The target is fatty acid-binding protein homolog 8-like from Diadema, possibly one domain of it: MGQSSSRFEGRWIFVDGENYEEYLQDLGVSPSMIAVYTSHPPYLQVEIRGKNVTVRSWKKGTEPKEMTFTIGQPFLYSAHGFKEVKIAEVVVDTLVVRAVETEVEGSPKWSNMAAIEAGYLIQTYTSLKNSVTCRRRFRAASREEWDAFVRQNE

The starting design is an antibody Fv: VH: EVQLVESGGGLIQPGGSLRLSCSASEFTISDYIMTWVRQAPGKGLEWVSIILKSGVTDYADSVKGRFSISRDDSRNTLYLQMNSLRAEDTAVYYCARARRYFIGGEYVTELDIWGQGTMVTVSS VL: QSALTQPPSASGSPGQSVTISCTGTRSDLEYGTAVSWYQQHPGKAPKLIISEDSKRPSGVPARFSGSKSGNRASLTVSGLQTEDEADYYCSSSGFDTFRIVFGTGTKVTVL

Here is the predicted structure of the unmutated complex.
Amino acid sequence: MGQSSSRFEGRWIFVDGENYEEYLQDLGVSPSMIAVYTSHPPYLQVEIRGKNVTVRSWKKGTEPKEMTFTIGQPFLYSAHGFKEVKIAEVVVDTLVVRAVETEVEGSPKWSNMAAIEAGYLIQTYTSLKNSVTCRRRFRAASREEWDAFVRQNE
Amino acid sequence: EVQLVESGGGLIQPGGSLRLSCSASEFTISDYIMTWVRQAPGKGLEWVSIILKSGVTDYADSVKGRFSISRDDSRNTLYLQMNSLRAEDTAVYYCARARRYFIGGEYVTELDIWGQGTMVTVSS
Amino acid sequence: QSALTQPPSASGSPGQSVTISCTGTRSDLEYGTAVSWYQQHPGKAPKLIISEDSKRPSGVPARFSGSKSGNRASLTVSGLQTEDEADYYCSSSGFDTFRIVFGTGTKVTVL
């Protein structure tokens, strides 16, 4: 739990991805919001203290988002214009975020996971409607590189 | 009939504590989202706290750290523990049953069943 | 903290129509949340009268109607009757929370 989860900690800059637009379409995101979500690369900062995780995410043209949760405890997850109660677990080397059932009737459902592969942070999202999966790949950034990147993407 | 009945209100000095209860009839509270809403004399409705089916809770900023919502499923009863009470906490406190659902591209929240309220007065 | 703004009062004679506005203070994110309306008579608990922006629960008279456009919602009471004299509150949820927001309230007086 503690030592294995620490590998997600750091500053992460987007490299590439696949199927993000297709995933958002399947999830039911409107065309205008898909344009917003796909217009600029995201970047992330992950901080971990014991079981407490804080994820900050930025994208040019939007307000920064911050989410804090405790591994193993239910929390409100808001993404893609949707919200759902989820639980985060570390399974081997993967951070899995799954829905806790039935807080909002009829809402879109998705799954999340994050893994480290060859030093890259890999996010995988799956829309459960038609099992459409996307992947997004991030690389670690030095403090200097992060600061320059943030300044240019304000 | 489907009913919510609050109790536990009364007169308390600033800094004191009270626990409010809300008993549900003819429905199971753990199958629903439950809330507390208060109304100061002559004022509007103010949301206080919520407990989701999963047990996740949230609070208005004005009470966070001082109030705690909980439920006892075996007694079908909702609670609001109120600590460090202040004069501005003086209000009628209602418990209410909520539903949340997503339809037509929108999130809907409705409070469909309300109790009669219990009065809390915080005064020296 | 967010609030929904309503006029403090509105009035009409029996048989006339009264419209109450409810305006969000949030950005376009409020477009994804529906508005509910509550009626409260003096000394009584609130009662849900409109959900899903415009849907009447069973038992609510047809003279109550609701609408929403953008960040502004409206409740209209047509054919005003003396028992419609009450306080009225709009409500919605925050987009990124499960919190509940109430409007500032409107006292309707029947002249």

The site spans strand residues such as Leu76, Phe82, Lys83 and Val85, and the loop from Thr102 to Pro108. Initially, CDR-H2 meets Pro74 and Glu103, CDR-H3 lies along the loop and against Phe82, and CDR-L3 hydrogen-bonds to Lys83. Antibody residues are marked HC (heavy chain) or LC (light chain), and unmarked residues belong to the target. Numbering is sequential along each chain. All structures and outcomes here are computed predictions, untested by experiment.

## Variant 1: CDR-H3 and CDR-L3

HC Tyr107→Asn/LC Phe98→Leu scores far below the starting design. HC Tyr107 ordinarily rests on Phe82, Lys83 and Val104 and hydrogen-bonds to the Lys83 backbone, while LC Phe98 covers Leu76, Lys83 and Val85. With both rings gone, no reliable pose emerges. Lost nonpolar surface is a likely cause, though either edit could be responsible.

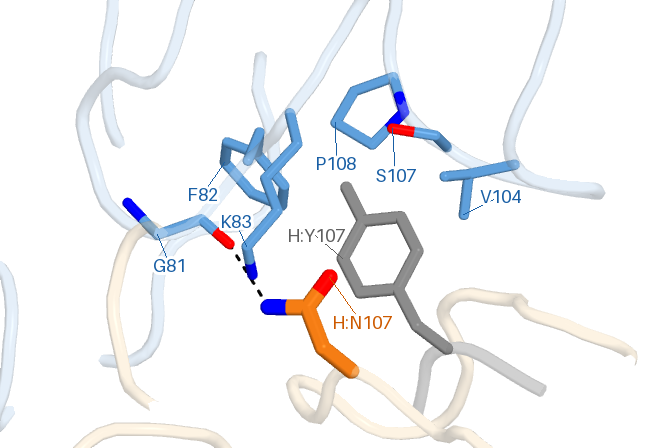
HC Tyr107→Asn near Phe82, Lys83 and Val104, with the old side chain gray, the new one orange and target residues blue. These views use one predicted model apiece and draw its polar contacts as dashes; a bond that most other predictions lack is treated as absent in the text.

## Variant 2: CDR-L3

LC Phe98→Trp scores level with the starting design, which remains the current lead. The larger ring keeps Leu76 and Lys83 and exchanges Val85 for Glu84, Glu103 and Val104. Elsewhere, LC Asp96 forms a salt bridge with Lys65. The position appears to have room for a bigger aromatic, without net benefit.

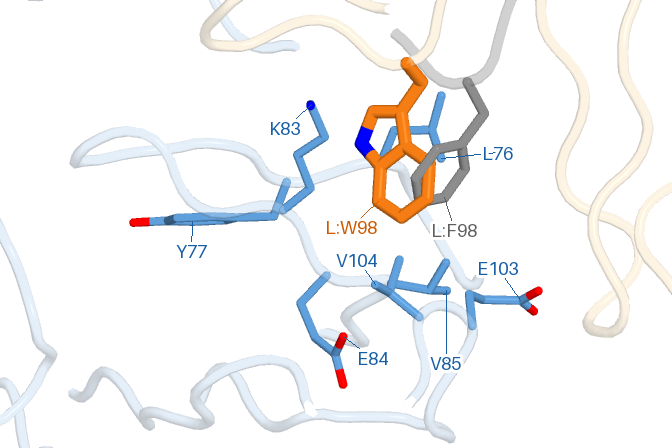
LC Phe98→Trp with Leu76, Lys83, Glu84, Val85, Glu103 and Val104.

## Variant 3: CDR-H2

HC Leu52→Thr/HC Val56→Leu scores above the starting design and becomes the current lead. HC Leu52 sits against Glu103, which threonine only grazes, and HC Leu56 extends the contact with Pro74 to Phe75. Less hydrophobic bulk beside a carboxylate could help, as could the added nonpolar packing, but the two effects cannot be separated.

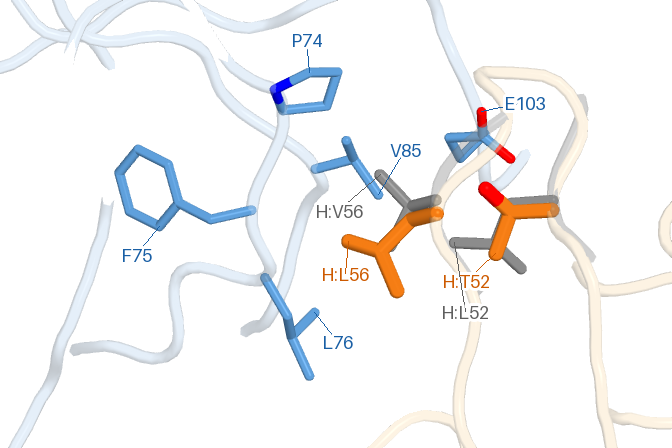
HC Leu52→Thr/HC Val56→Leu beside Pro74, Phe75 and Glu103.

## Variant 4: CDR-L3

LC Ser93→Asn/LC Phe98→Ser scores far below the current lead. Position 93 of the LC only brushes Lys83 with either residue. LC Ser98 gives up the ring's packing on Leu76 and Val85, retaining just a glancing contact with Leu76. Uncovering this hydrophobic patch is the likelier cause, even though HC Leu56 now reaches Leu76.

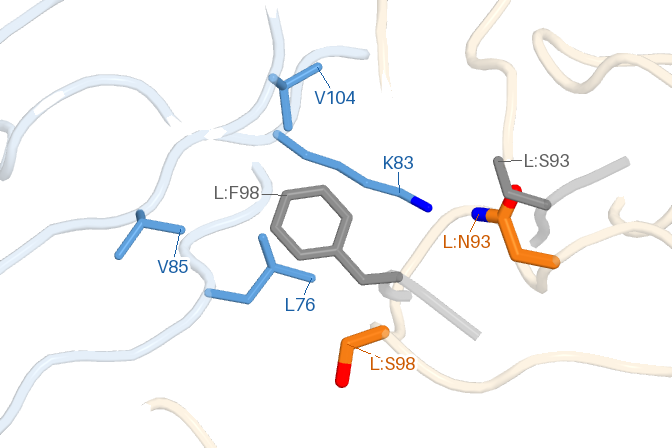
LC Ser93→Asn/LC Phe98→Ser near Leu76, Lys83 and Val85.

## Variant 5: CDR-H2 and CDR-H3

With HC Thr52→Phe/HC Thr109→Ser, the design scores below the current lead. HC Phe52 presses on Leu76 and Glu103, while HC position 109 has no lasting target contact before or after. HC Tyr107 loses its packing on Lys83, LC Phe95 leaves Gly81, LC Phe98 leaves Val85, and HC Arg100 comes close to the like-charged Lys83. The new ring may shift the Fv at its neighbours' expense.

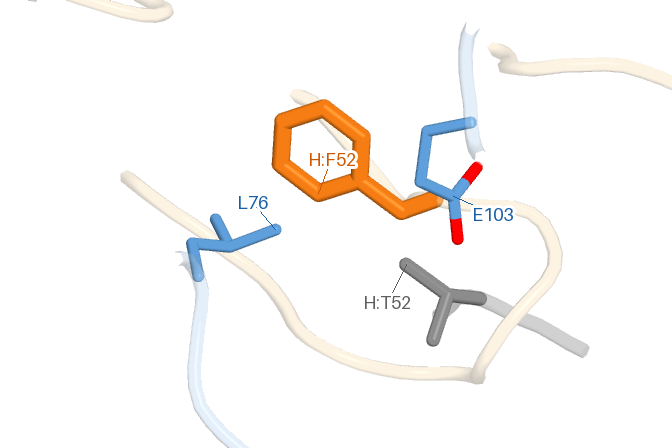
HC Thr52→Phe with Leu76 and Glu103.

## Variant 6: CDR-H2 and CDR-L3

HC Leu56→Glu/LC Phe95→Gln scores far below the current lead. The original side chains lie on Pro74 and Phe75, and on Gly81, respectively, and the variant has no dependable pose. Charged and polar groups are costly to bury and probably suit these surfaces poorly, although each edit's share is unknown.

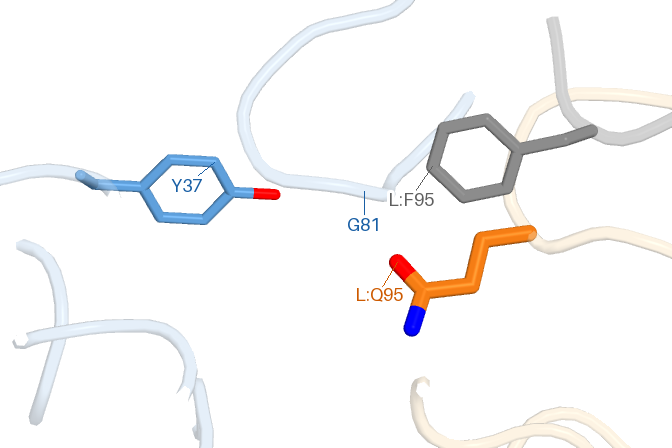
LC Phe95→Gln near Tyr37 and Gly81.

## Variant 7: CDR-H2 and CDR-L3

HC Leu56→Ile/LC Ser93→Met scores about even with the current lead and is not kept. HC Ile56 holds Pro74 but loses Phe75, and LC Met93 turns a faint contact with Lys83 into real packing. LC Asp96 gains a salt bridge to Lys83, while LC Gly94 loses its hydrogen bond there and LC Phe95 slips off Gly81. Gains and losses seem to cancel.

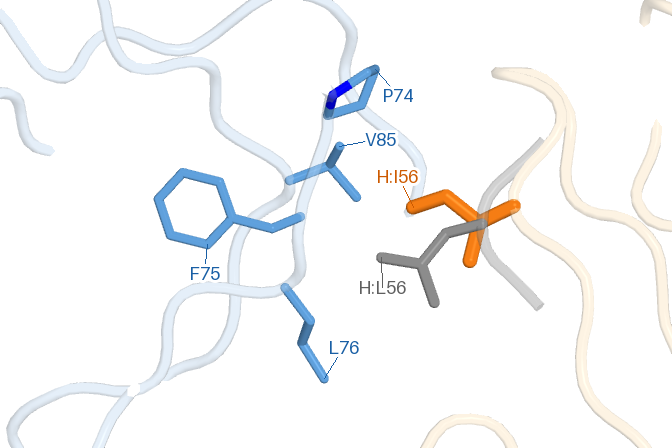
HC Leu56→Ile beside Pro74, Phe75, Leu76 and Val85.

## Variant 8: CDR-H3

HC Phe102→Leu alone scores far below the current lead. The phenylalanine lies against Phe82, Gly106, Ser107 and Pro108, and its backbone hydrogen-bonds to that of Glu105. Leucine yields no trustworthy pose. Since it is also hydrophobic, the fit here probably depends on shape as well.

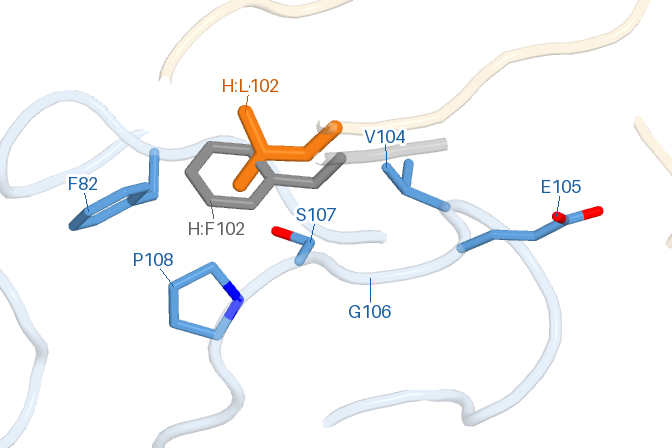
HC Phe102→Leu with Phe82 and the loop from Val104 to Pro108.

## Variant 9: CDR-H3

HC Phe102→Met/HC Tyr107→Trp also scores far below the current lead. Both original rings touch Phe82 and Ser107, and the model cannot place this variant with confidence. Methionine lacks a flat face, and tryptophan adds bulk while removing the tyrosine hydroxyl. Either could disturb the fit.

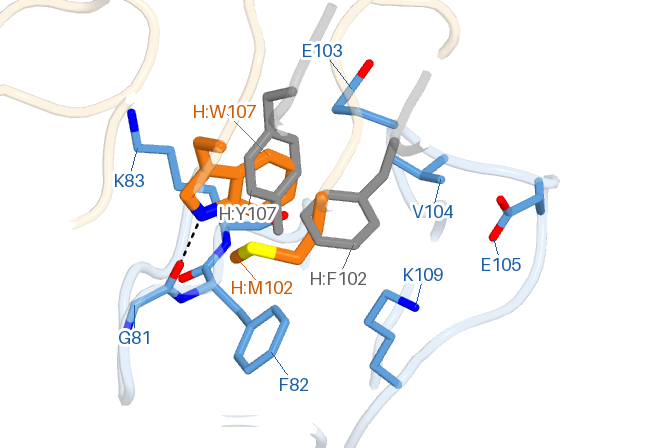
HC Phe102→Met/HC Tyr107→Trp near Phe82, Lys83, Val104 and Glu105.

## Variant 10: CDR-H2 and CDR-L3

HC Ser54→Gly/LC Ser93→Pro scores below the current lead. Glycine preserves the backbone hydrogen bond to Glu103 but loses the one from the serine hydroxyl. LC Pro93 has no persistent target contact, and LC Glu30 and LC Tyr31 replace LC Phe95 at Gly81. The missing hydroxyl or a proline-induced change in CDR-L3 could explain the drop.

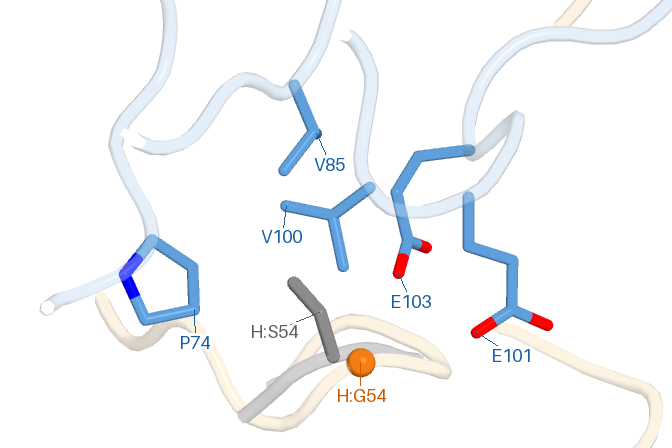
HC Ser54→Gly near Val85, Glu101 and Glu103.

## Variant 11: CDR-H3

HC Arg100→Met scores above the current lead and replaces it. Both side chains pack on Val104, and HC Tyr107 gains a hydrogen bond to Ser107. The arginine approaches Lys83 in some earlier models, so methionine plausibly helps by keeping the nonpolar contact while removing positive charge from that neighbourhood.

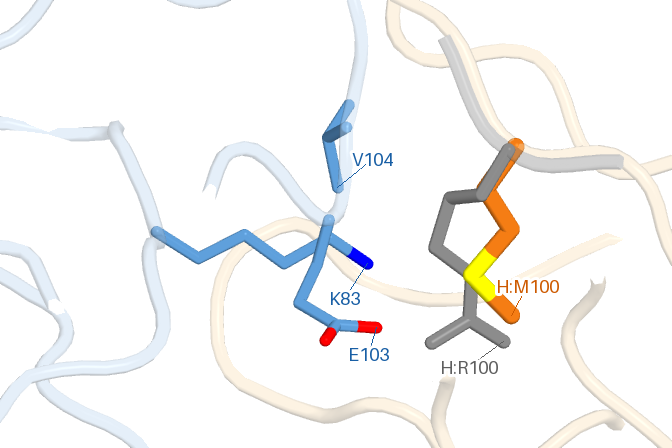
HC Arg100→Met with Lys83, Glu103 and Val104.

## Variant 12: CDR-H3 and CDR-L3

HC Phe102→Ile/LC Phe95→Leu scores on a par with the current lead, which stays in place. HC Ile102 retains Gly106, Ser107 and the backbone bond to Glu105, but loses Phe82 and Pro108. LC Leu95 leaves Gly81 and only skims Ser78 and Lys83. New packing by HC Leu56 on Pro74 and Val85 may compensate. Neither ring is strictly required in this background, and the contacts do not explain why isoleucine is tolerated at HC position 102 when leucine earlier is not.

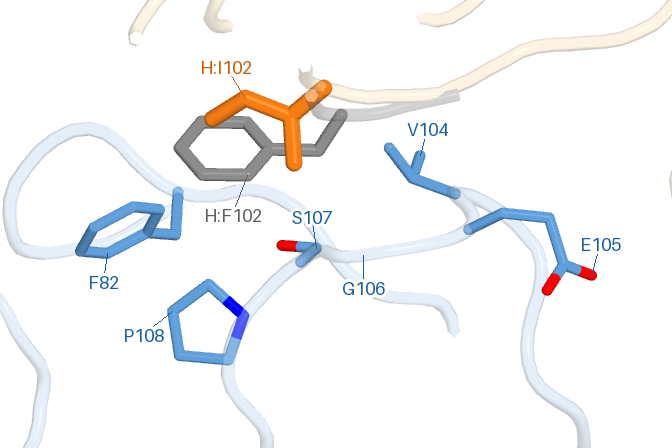
HC Phe102→Ile with Phe82, Glu105, Gly106, Ser107 and Pro108.

## Variant 13: CDR-H2 and CDR-L3

HC Leu56→Val/LC Asp96→Glu scores above the current lead, and both edits carry forward. LC Asp96 makes only marginal contact with Leu76 and Ser78. Glutamate, a methylene longer, forms a salt bridge with Lys65, packs along Ser78, Ala79 and Gly81, and hydrogen-bonds to Ser78 and the backbone of His80 and Gly81. The restored HC Val56 adds Pro74 and Val85 to the leucine's contacts with Phe75 and Leu76, and LC Ser93 now hydrogen-bonds to Lys83. The glutamate network is an attractive explanation, but neither edit is tested alone.

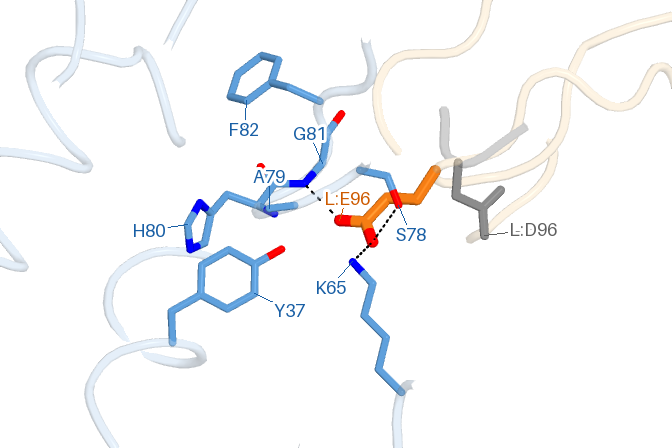
LC Asp96→Glu with Lys65, Ser78, Ala79, His80 and Gly81.

## Variant 14: CDR-H2 and CDR-H3

HC Thr52→Phe/HC Tyr101→Arg scores below the current lead. HC Phe52 again adds Leu76 to the contact with Glu103. HC Arg101 rests on Glu105 as the tyrosine does, without forming a salt bridge. HC Lys53 moves its hydrogen bond from the backbone of Glu103 to that of Thr102, and HC Tyr107 loses its packing on Ser107. Both variants with HC Phe52 fall short, suggesting that bulk is unwelcome there, though each carries another edit.

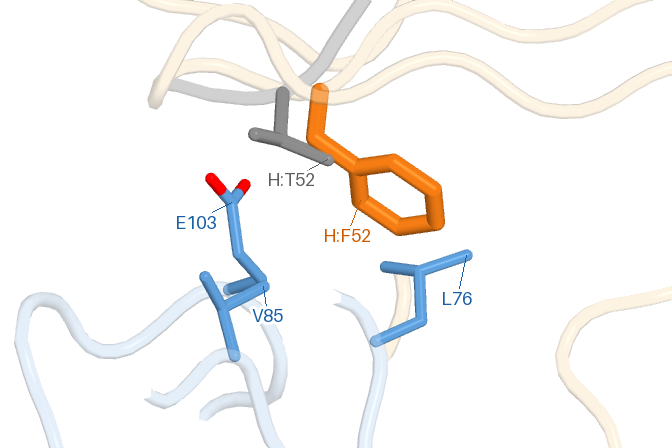
HC Thr52→Phe near Leu76, Val85 and Glu103.

## The final design

Variant 13 is the best overall, scoring far above the start with a confidently predicted interface. Its net edits are HC Leu52→Thr/HC Arg100→Met/LC Asp96→Glu.

Final sequence: VH: EVQLVESGGGLIQPGGSLRLSCSASEFTISDYIMTWVRQAPGKGLEWVSIITKSGVTDYADSVKGRFSISRDDSRNTLYLQMNSLRAEDTAVYYCARARMYFIGGEYVTELDIWGQGTMVTVSS VL: QSALTQPPSASGSPGQSVTISCTGTRSDLEYGTAVSWYQQHPGKAPKLIISEDSKRPSGVPARFSGSKSGNRASLTVSGLQTEDEADYYCSSSGFETFRIVFGTGTKVTVL

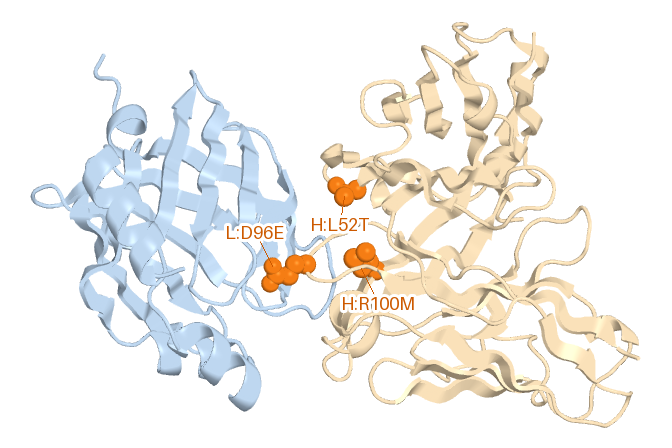
The whole final complex, with the target pale blue, the binder pale orange and side chains that differ from the start as orange spheres.

## What the target wants

The predictions favor an interface carried by HC Phe102 and HC Tyr107 against Phe82 and the Val104 to Pro108 loop, together with an aromatic at LC position 98 over Leu76 and Lys83. Phenylalanine and tryptophan both serve at that LC position. Nonpolar side chains are preferred at HC position 56 beside Pro74 and Phe75, at LC position 95 near Gly81, and at HC position 100 on Val104, where methionine outscores arginine.

Around this core, the models favor a small residue such as threonine at HC position 52, the HC Ser54 hydroxyl on Glu103, and LC Glu96 reaching Lys65 and the Ser78 to Gly81 segment. They also retain the hydrogen bonds from the CDR-H3 backbone to Glu105 and from the CDR-L3 backbone to Lys83.

The predictions argue against leucine at HC position 102 and arginine at HC position 100. Less certainly, because the evidence comes from paired edits, they disfavor replacing HC Tyr107, shrinking LC Phe98, placing a large ring at HC position 52, and putting charged or polar groups at HC position 56 or LC position 95.